# Editing a nanobody against pyrroline-5-carboxylate reductase

The target, pyrroline-5-carboxylate reductase from Enterobacterales (possibly a single domain): MKRIGILGVDAVTEELIRGLFQAVPDALVFLWPGNSERAQKLAREFPCWTMDNQQSVIDEADIIIISVANDALN

The starting nanobody: QVQLVESGGGMVQPGGSLRLSCAASGFTLSDALPSWVRRAPGKGPEWVSTISGSGIYTSYADSVKGRFTISRDNAKNTLYLQMNSLKPEDTALYYCATQEVDDGTHTAHWGQGTQVTVSS

Computed backbone of the complex, before any changes:
């Protein structure tokens, strides 16, 4: 299995996760934060293990994808 | 009140088969993300297999692909791991682990584990 870490769960990372499971259906995803409606929806549909903190995602994943907030110019 | 009870471990020769069971109580497996995780002697935990809440997506560690099959029986609220072509390196304590998806928390639950020993 490919172990993929996602830091930040938004519309962009949701589309990445959906595309990931189309291409690599044997992936396991580790998510933070896990308490949003979006994260919970993904965890019901795909094998996404939600983590309590960022470090737990980093510790488990082989590859990490970070969502960058681009609206915080100040 | 959540409980996970593993069973079906034992001693087997290389090339043998075992079927592990994890009986869940206090929650519904199809509302969760159940996994098999193993710990070999002197080693950290290794994710072995996961089945999505929908049952559509399964994943396996590369070392077990083609030999192990994860499955679930919703009527019995039980997770299974069919292990074929067992090797000495599969010797480990096998746990089922899960997260409940629907409660807004990602509280993880772990069983006590069942021992699998593969030796000639």
């Amino acid at each position: 299995m490919k172990r993929i870490g996602i830091l930040g769960v938004d519309a962009v990372t949701e589309e990445l996760i959906r595309g990931l499971f189309q291409a690599v259906p044997d992936a396991l995803v580790f998510l933070w934060p896990g308490n949003s409606e979006r994260a919970q929806k993904l965890a019901r549909e795909f094998p996404c293990w939600t983590m309590d903190n960022q470090q737990s995602v980093i510790d488990e994943a082989d590859i990490i994808i970070i969502s960058v907030a681009n609206d915080a110019l100040n | 009140q959540v409980q996970l009870v593993e069973s079906g471990g034992g001693m087997v020769q290389p090339g043998g088969s075992l079927r592990l069971s994890c009986a869940a109580s206090g929650f519904t497996l199809s509302d969760a993300l159940p996994s098999w995780v193993r710990r070999a002697p002197g080693k950290g935990p290794e994710w072995v297999s996961t089945i999505s809440g929908s049952g559509i997506y399964t994943s396996y560690a590369d070392s077990v692909k083609g030999r192990f099959t994860i499955s679930r029986d919703n009527a019995k609220n039980t997770l299974y791991l069919q292990m074929n072509s067992l090797k000495p390196e599969d010797t480990a304590l096998y746990y089922c682990a899960t997260q409940e998806v629907d409660d807004g928390t990602h509280t993880a639950h772990w069983g006590q584990g069942t021992q699998v020993t593969v030796s000639s």

The site centred on the target's strand residues Leu28, Phe30 and Cys48 to Thr50, flanked by loops and a helix carrying Gln40 and Arg44. The binder's CDR1, CDR3 and framework Trp47 gathered around target Trp49, while CDR2 reached target Phe21, Asp26 and Phe46.

Nothing was measured in a lab: every structure and outcome came from computer prediction. Numbering is sequential along each chain, not an antibody scheme. Each step was built on and compared with the incumbent, the best design so far.

## 1. Leu33→Asn and Ala97→Gly

With Leu33→Asn in CDR1 and Ala97→Gly in CDR3, computed binding went down sharply. Leu33 had rested against target Pro47, Cys48 and Trp49, and Ala97 had grazed that tryptophan. The variant could not be placed reliably. Both edits removed nonpolar surface near the target's indole ring, a plausible cause, though neither can be blamed alone.

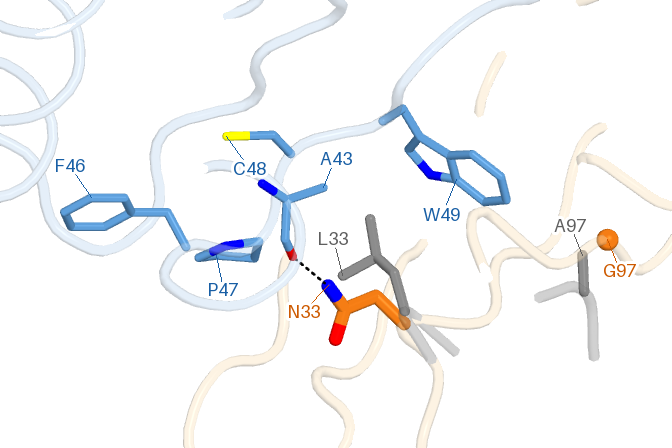
Binder edits Leu33→Asn and Ala97→Gly beside target Pro47, Cys48 and Trp49, with old side chains gray, new ones orange and target residues blue. The close-ups each come from a single predicted structure, whose polar contacts are dashed; some don't hold up in repeat predictions, and the text doesn't count them.

## 2. His106→Pro

His106→Pro in CDR3 sent computed binding far down. The histidine had touched target Gly34, Thr50, Met51 and Asp52 and hydrogen-bonded to the Met51 backbone. Proline's side chain cannot make that bond, which may have contributed to the lack of a dependable pose.

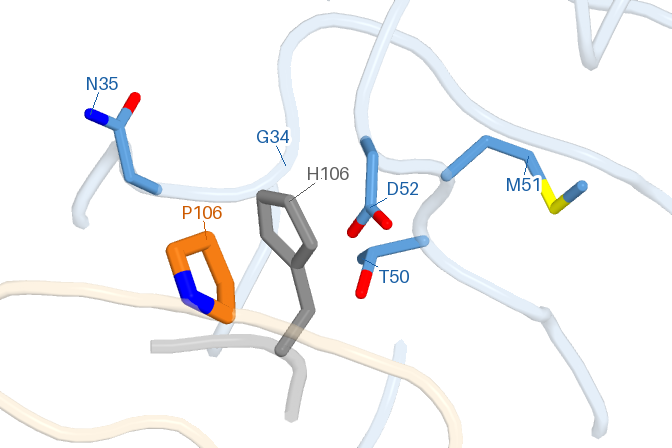
Binder His106→Pro near target Gly34, Thr50 and Met51.

## 3. His106→Ser

Computed binding also fell steeply with His106→Ser, and no convincing complex emerged. Serine can hydrogen-bond, but it was probably too short to replace histidine's reach from target Gly34 to Met51.

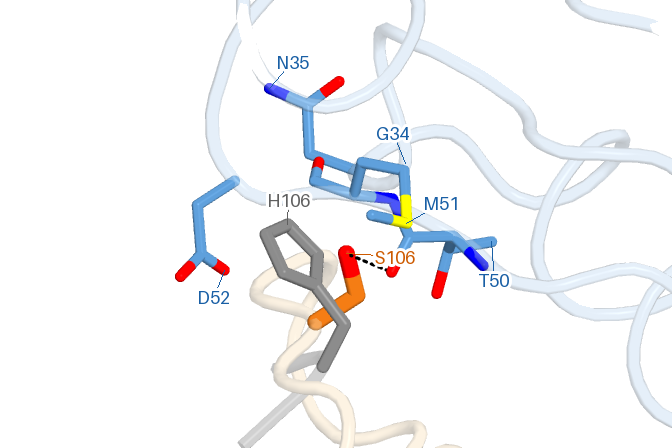
Binder His106→Ser with target Gly34, Met51 and Asp52.

## 4. Gln99→Val and His106→Asn

Pairing Gln99→Val with His106→Asn in CDR3 brought a large drop in computed binding. Gln99 had lain against target Trp49 and Thr50, hydrogen-bonding to the latter's backbone and side chain. Valine has no polar group for that job. However, the new pose was uncertain, and replacing binder His106 had already been costly alone.

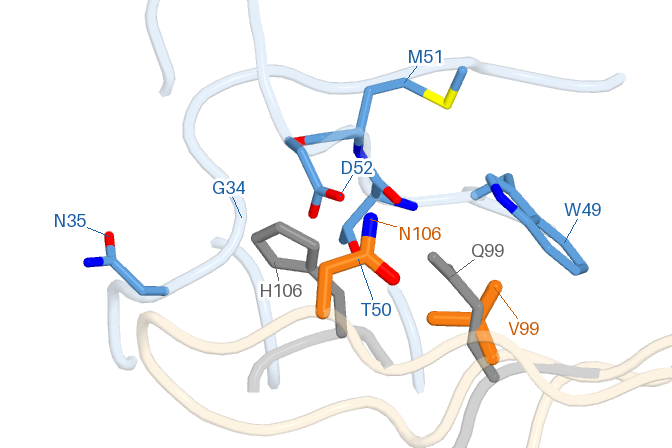
Binder Gln99→Val and His106→Asn, laid onto the earlier design's pose, near target Trp49, Thr50 and Met51.

## 5. His106→Pro and Ala108→Asp

When His106→Pro came with Ala108→Asp, computed binding went up, and this pair entered the incumbent. Pro106 kept contact with target Gly34 and Thr50 but gave up Met51 and Asp52. Asp108 sat against target Trp49, as alanine had. Elsewhere in CDR3, backbone hydrogen bonds formed from Asp102 to target Arg44 and from Gly104 to target Gln40.

Only Asp108 separated this variant from step 2, so it made the proline workable. Its own contact did not explain how; perhaps the loop settled differently against the target helix.

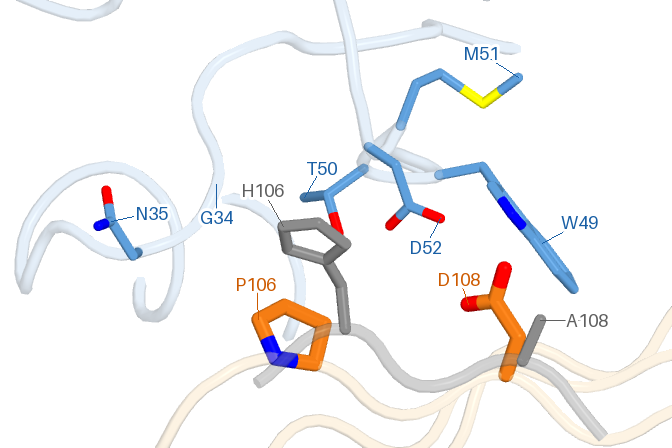
Binder His106→Pro and Ala108→Asp beside target Gly34, Trp49 and Thr50.

## 6. Tyr57→Asp and Ser59→Gln

The CDR2 edits Tyr57→Asp and Ser59→Gln drove computed binding far down. Tyr57 had covered a hydrophobic patch of target Phe21, Pro25, Phe46 and Pro47, while Ser59 had met target Met1 and Asp26. No trustworthy pose remained. A small carboxylate would suit that patch poorly, though the longer glutamine may also have interfered.

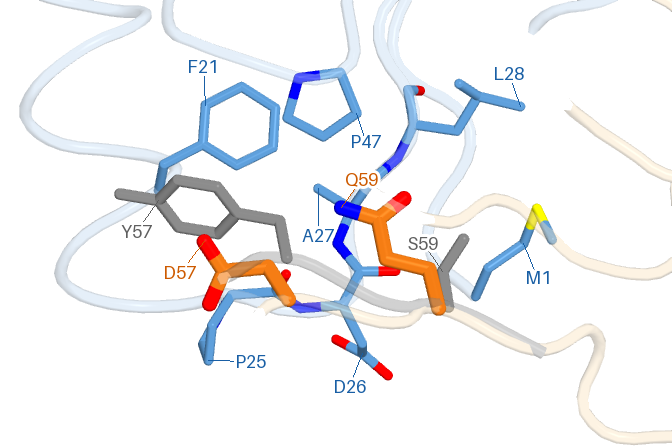
Binder Tyr57→Asp and Ser59→Gln, laid onto the earlier design's pose, near target Phe21, Asp26 and Pro47.

## 7. Tyr57→Met and Val101→Asp

Computed binding dropped heavily after Tyr57→Met and Val101→Asp, leaving the binder's placement unresolved. Methionine is hydrophobic but lacks the flat ring that had met the target's phenylalanines. In CDR3, Val101 had leaned on target Gln40, Ala43 and Arg44. Aspartate might look attractive beside arginine, but it sacrificed nonpolar surface. Either edit could have been responsible.

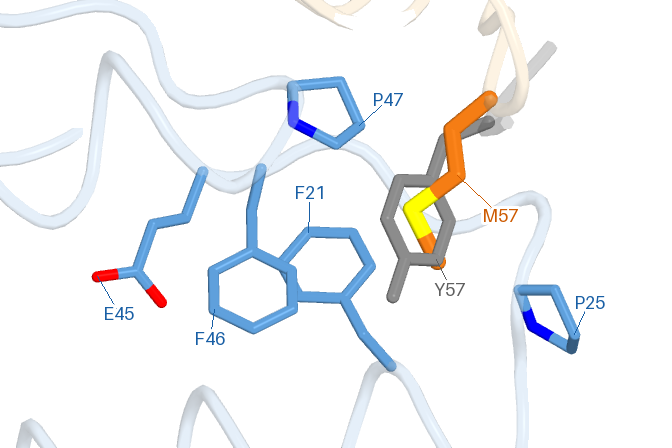
Binder Tyr57→Met among target Phe21, Pro25, Phe46 and Pro47.

## 8. Thr50→Glu and Asp108→Trp

Binder Thr50→Glu in CDR2, together with Asp108→Trp, took computed binding down a long way. The old residues had contacted target Leu28 and Trp49, respectively; the new contacts could not be assigned with confidence. Burying a charge beside the leucine or crowding the target tryptophan were both possible causes.

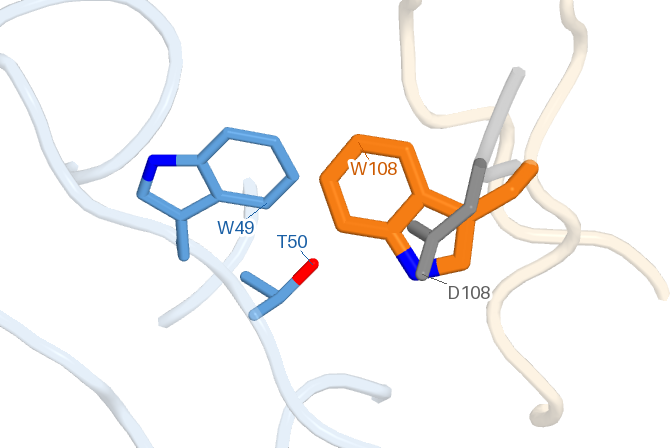
Binder Asp108→Trp next to target Trp49 and Thr50.

## 9. Ala97→Val

Ala97→Val left computed binding about level. Valine made fuller contact with target Trp49 than alanine had, while binder Gln99 lost its hydrogen bond to the target Thr50 side chain. The extra packing brought no evident net benefit, so the incumbent kept alanine.

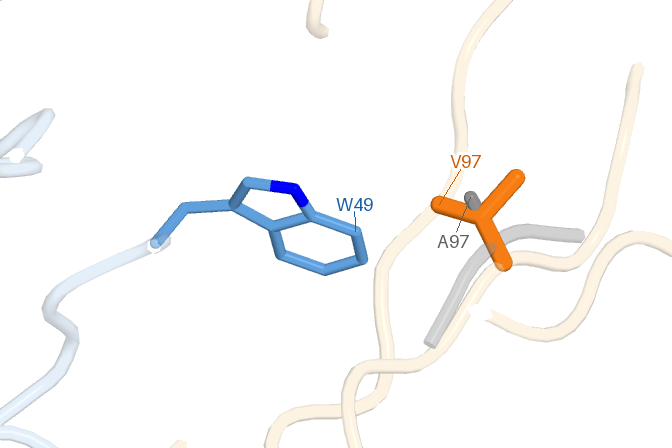
Binder Ala97→Val beside target Trp49.

## 10. Thr50→Ile

Computed binding rose with binder Thr50→Ile, which was carried forward. Isoleucine retained threonine's contact with target Leu28 and also reached Pro47. Binder Ser59 gained a hydrogen bond to the target Asp26 backbone, although binder Gln99 lost the same bond as in step 9. Both side chains are beta-branched, so the likely advantage was a larger, fully nonpolar one in a greasy spot.

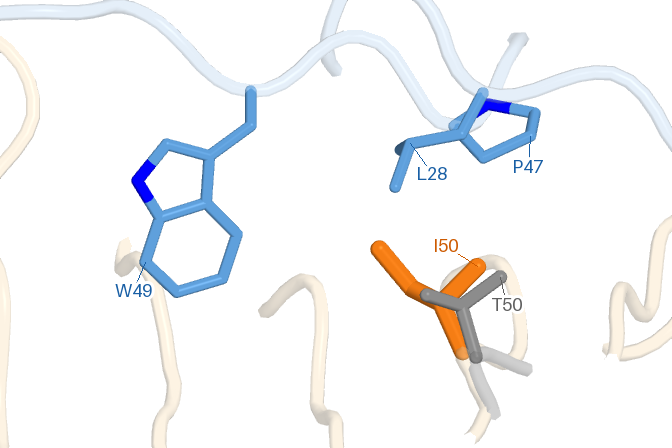
Binder Thr50→Ile with target Leu28, Pro47 and Trp49.

## 11. Gly53→Ile

Gly53→Ile in CDR2 raised computed binding and joined the incumbent. Glycine had made no consistent contact, whereas isoleucine lay against target Arg44, whose long side chain offers nonpolar surface as well as charge. Binder Ser52 also gained contact with target Phe46, Ser59 bonded to the target Ala27 backbone, and the Val101 backbone bonded to target Arg44. Filling unused space probably helped seat both loops.

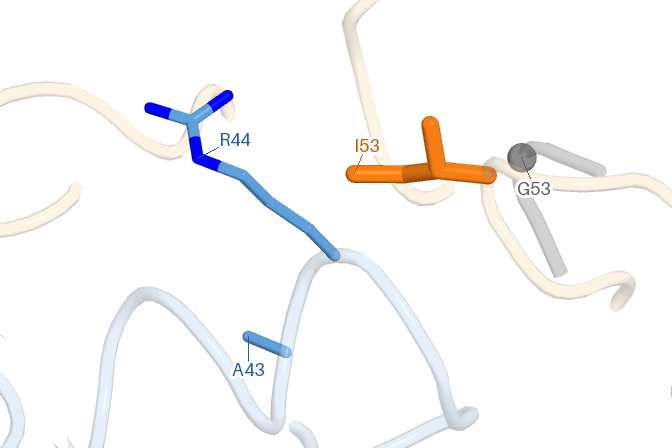
Binder Gly53→Ile near target Ala43 and Arg44.

## 12. Asp103→Tyr

After Asp103→Tyr in CDR3, computed binding hardly moved, and the incumbent stood. Aspartate had made a backbone hydrogen bond to target Gln40; tyrosine found no lasting partner. Binder Val101 lost its contact with target Gln40 and its bond to Arg44, but binder Asp102 gained a salt bridge to that arginine and Ser52 reached target Pro47. These shifts may have cancelled.

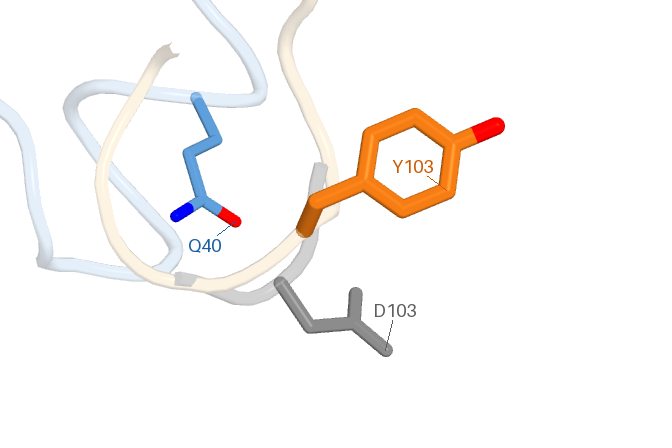
Binder Asp103→Tyr beside target Gln40.

## 13. Pro34→Ala and Asp108→Ser

With Pro34→Ala in CDR1 and Asp108→Ser, computed binding went up, and both were kept. Neither residue at binder position 34 touched the target steadily. Asp108 had by now come close to the like-charged target Asp52, whereas neutral serine only brushed target Trp49. Binder Ile50 gained contact with that tryptophan, while Leu33, Ser52 and Val101 each gave up an interaction.

Relief of repulsion was plausible in this background, even though aspartate had helped earlier. A change in CDR1 shape could also have contributed.

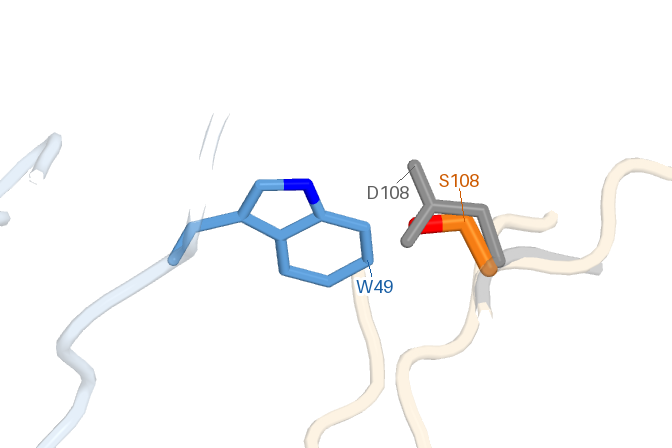
Binder Asp108→Ser next to target Trp49.

## 14. Thr58→Asp and Ser59→Asn

Thr58→Asp plus Ser59→Asn in CDR2 made no real difference to computed binding, and neither was retained. Thr58 had skimmed target Pro25 and Asp26, and aspartate lost that light touch. Asn59 stayed against target Met1 and Asp26 and kept the Ala27 backbone bond, exchanging the one to Asp26 for Pro25. Binder Asp62 came near the negative target Asp26 without an evident net cost.

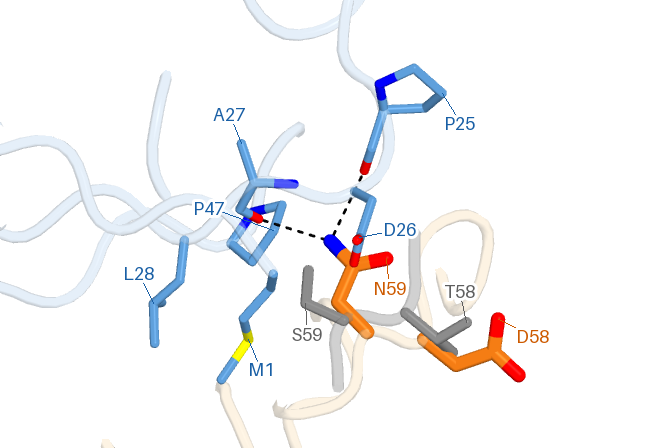
Binder Thr58→Asp and Ser59→Asn near target Met1, Pro25, Asp26 and Ala27.

## 15. Thr105→Tyr

Computed binding held steady with Thr105→Tyr in CDR3, so threonine stayed. It had only just reached target Asn35, while tyrosine spread over target Pro33, Gly34, Asn35 and Thr50 and hydrogen-bonded to the Met51 backbone. The contacts did not explain why this larger footprint brought no gain.

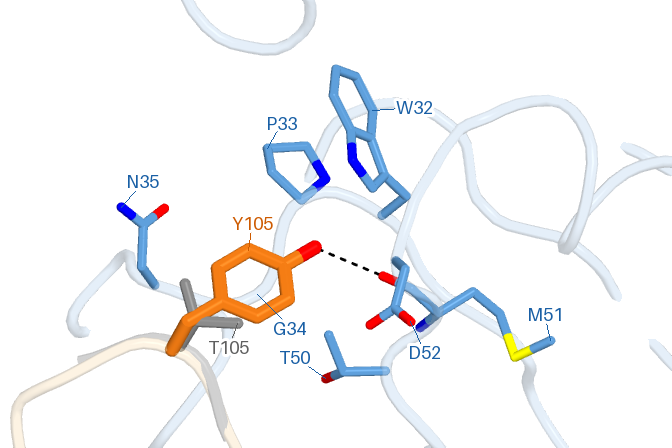
Binder Thr105→Tyr with target Pro33, Gly34, Asn35, Thr50 and Met51.

## 16. Leu33→Phe

Leu33→Phe lowered computed binding and was dropped. Leucine had been resting on target Trp49, and phenylalanine added Pro47 and Cys48. Binder Ser52 and Asp102 gained interactions too, but Ile50 lost target Trp49 and Ser59 lost its bond to target Ala27. The bulky ring may have won its contacts by displacing better-fitting neighbours.

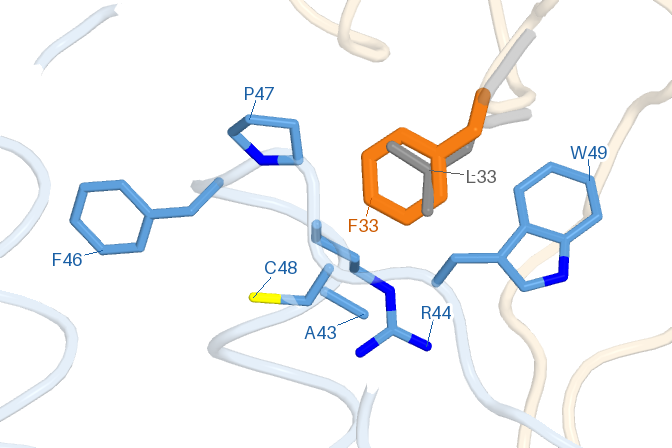
Binder Leu33→Phe beside target Pro47, Cys48 and Trp49.

## 17. Asp102→Thr

With Asp102→Thr in CDR3, computed binding was essentially unchanged, and the incumbent remained. Both residues hydrogen-bonded to target Gln40 through their backbone, which probably explained why the side chain mattered little.

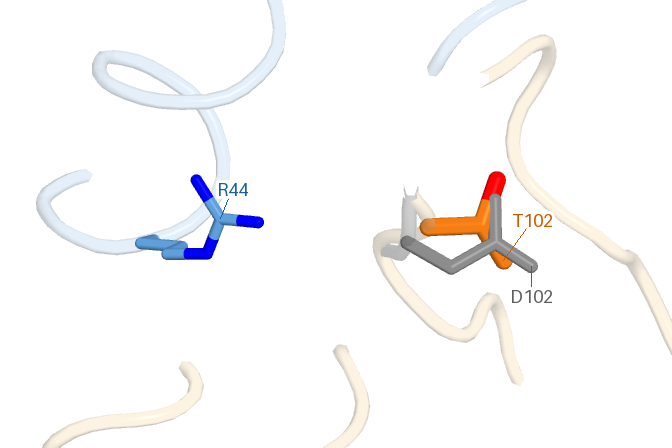
Binder Asp102→Thr near target Arg44.

## 18. Leu33→Ile

Leu33→Ile gave about the same computed binding and was not adopted. Isoleucine kept target Trp49 and added Ala43 and Cys48. Binder Ser52 gained target Pro47, while Ile50 lost target Trp49 and Ser59 lost its bonds to the target backbone. Similar losses had accompanied phenylalanine, so they alone could not explain step 16; side-chain size may have mattered more.

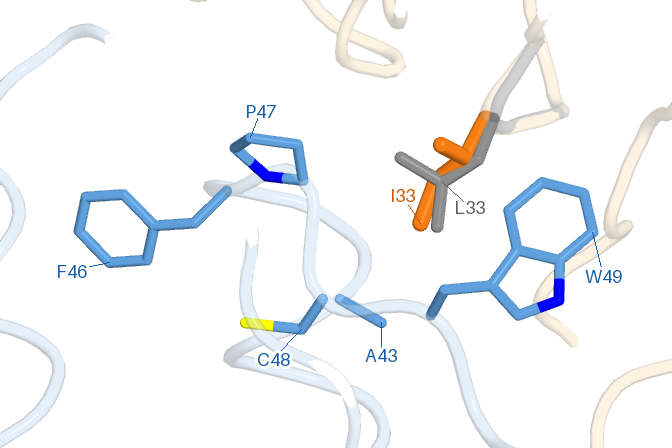
Binder Leu33→Ile with target Ala43, Cys48 and Trp49.

## 19. Ser59→Asn

On its own, Ser59→Asn left computed binding roughly where it was, and serine was retained. As in step 14, asparagine contacted target Met1 and Asp26 and bonded to the backbones of Pro25 and Ala27 instead of Asp26 and Ala27. Either small polar residue seemed able to serve this target loop.

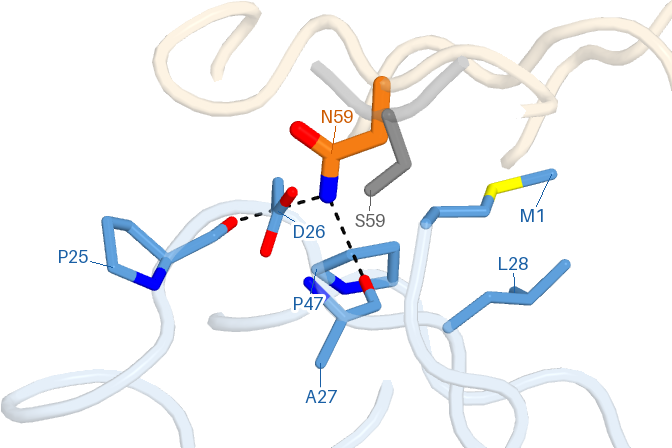
Binder Ser59→Asn beside target Met1, Pro25, Asp26 and Ala27.

## The best design and what the target wants

The incumbent from step 13 ranked best overall: QVQLVESGGGMVQPGGSLRLSCAASGFTLSDALASWVRRAPGKGPEWVSIISISGIYTSYADSVKGRFTISRDNAKNTLYLQMNSLKPEDTALYYCATQEVDDGTPTSHWGQGTQVTVSS

It differed from the start by Pro34→Ala, Thr50→Ile, Gly53→Ile, His106→Pro and Ala108→Ser. Its computed binding was far higher, and its interface was confidently predicted.

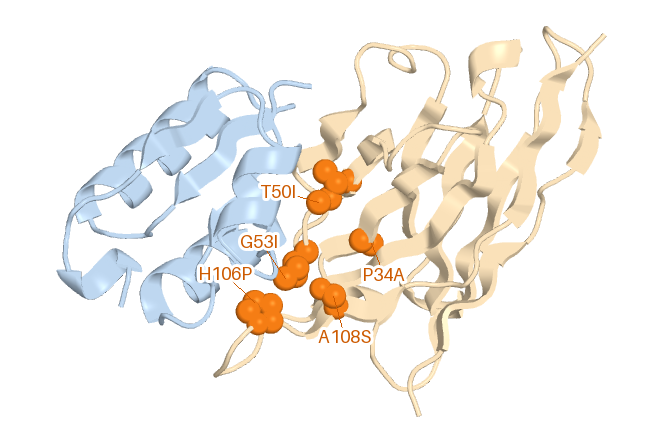
The whole final complex, with the target pale blue, the binder pale orange and side chains that differ from the start as orange spheres.

The predictions favored nonpolar cover for target Leu28, Phe30, Pro47 and Trp49, supplied by binder Trp47, Ile50 and a medium aliphatic residue at 33. Binder Ile53 and Val101 extended that packing to the target helix at Arg44. Binder Tyr57 covered the target's Phe21 and Phe46 patch, although it and Val101 were only replaced in paired edits.

Around this core, the favored design relied largely on hydrogen bonds involving backbone. Binder Gln99 held target Thr50, binder residues 102 to 104 held target Gln40, and serine at binder 59 (or equally asparagine) held the target loop at Ala27. The unedited framework added bonds from Tyr60 and Asp62 to target Met1, Trp47 to target Glu60, and Lys65 to target Asp26. Proline at binder 106 was favored only alongside aspartate or, later, serine at 108.

The predictions argued against phenylalanine at binder 33 and against replacing His106 alone. Less certainly, because those edits came in pairs, they disfavored asparagine at binder 33, acids at 50, 57 or 101, and tryptophan at 108. They rewarded aliphatic side chains that fitted the available space, while extra contact alone did not reliably raise computed binding.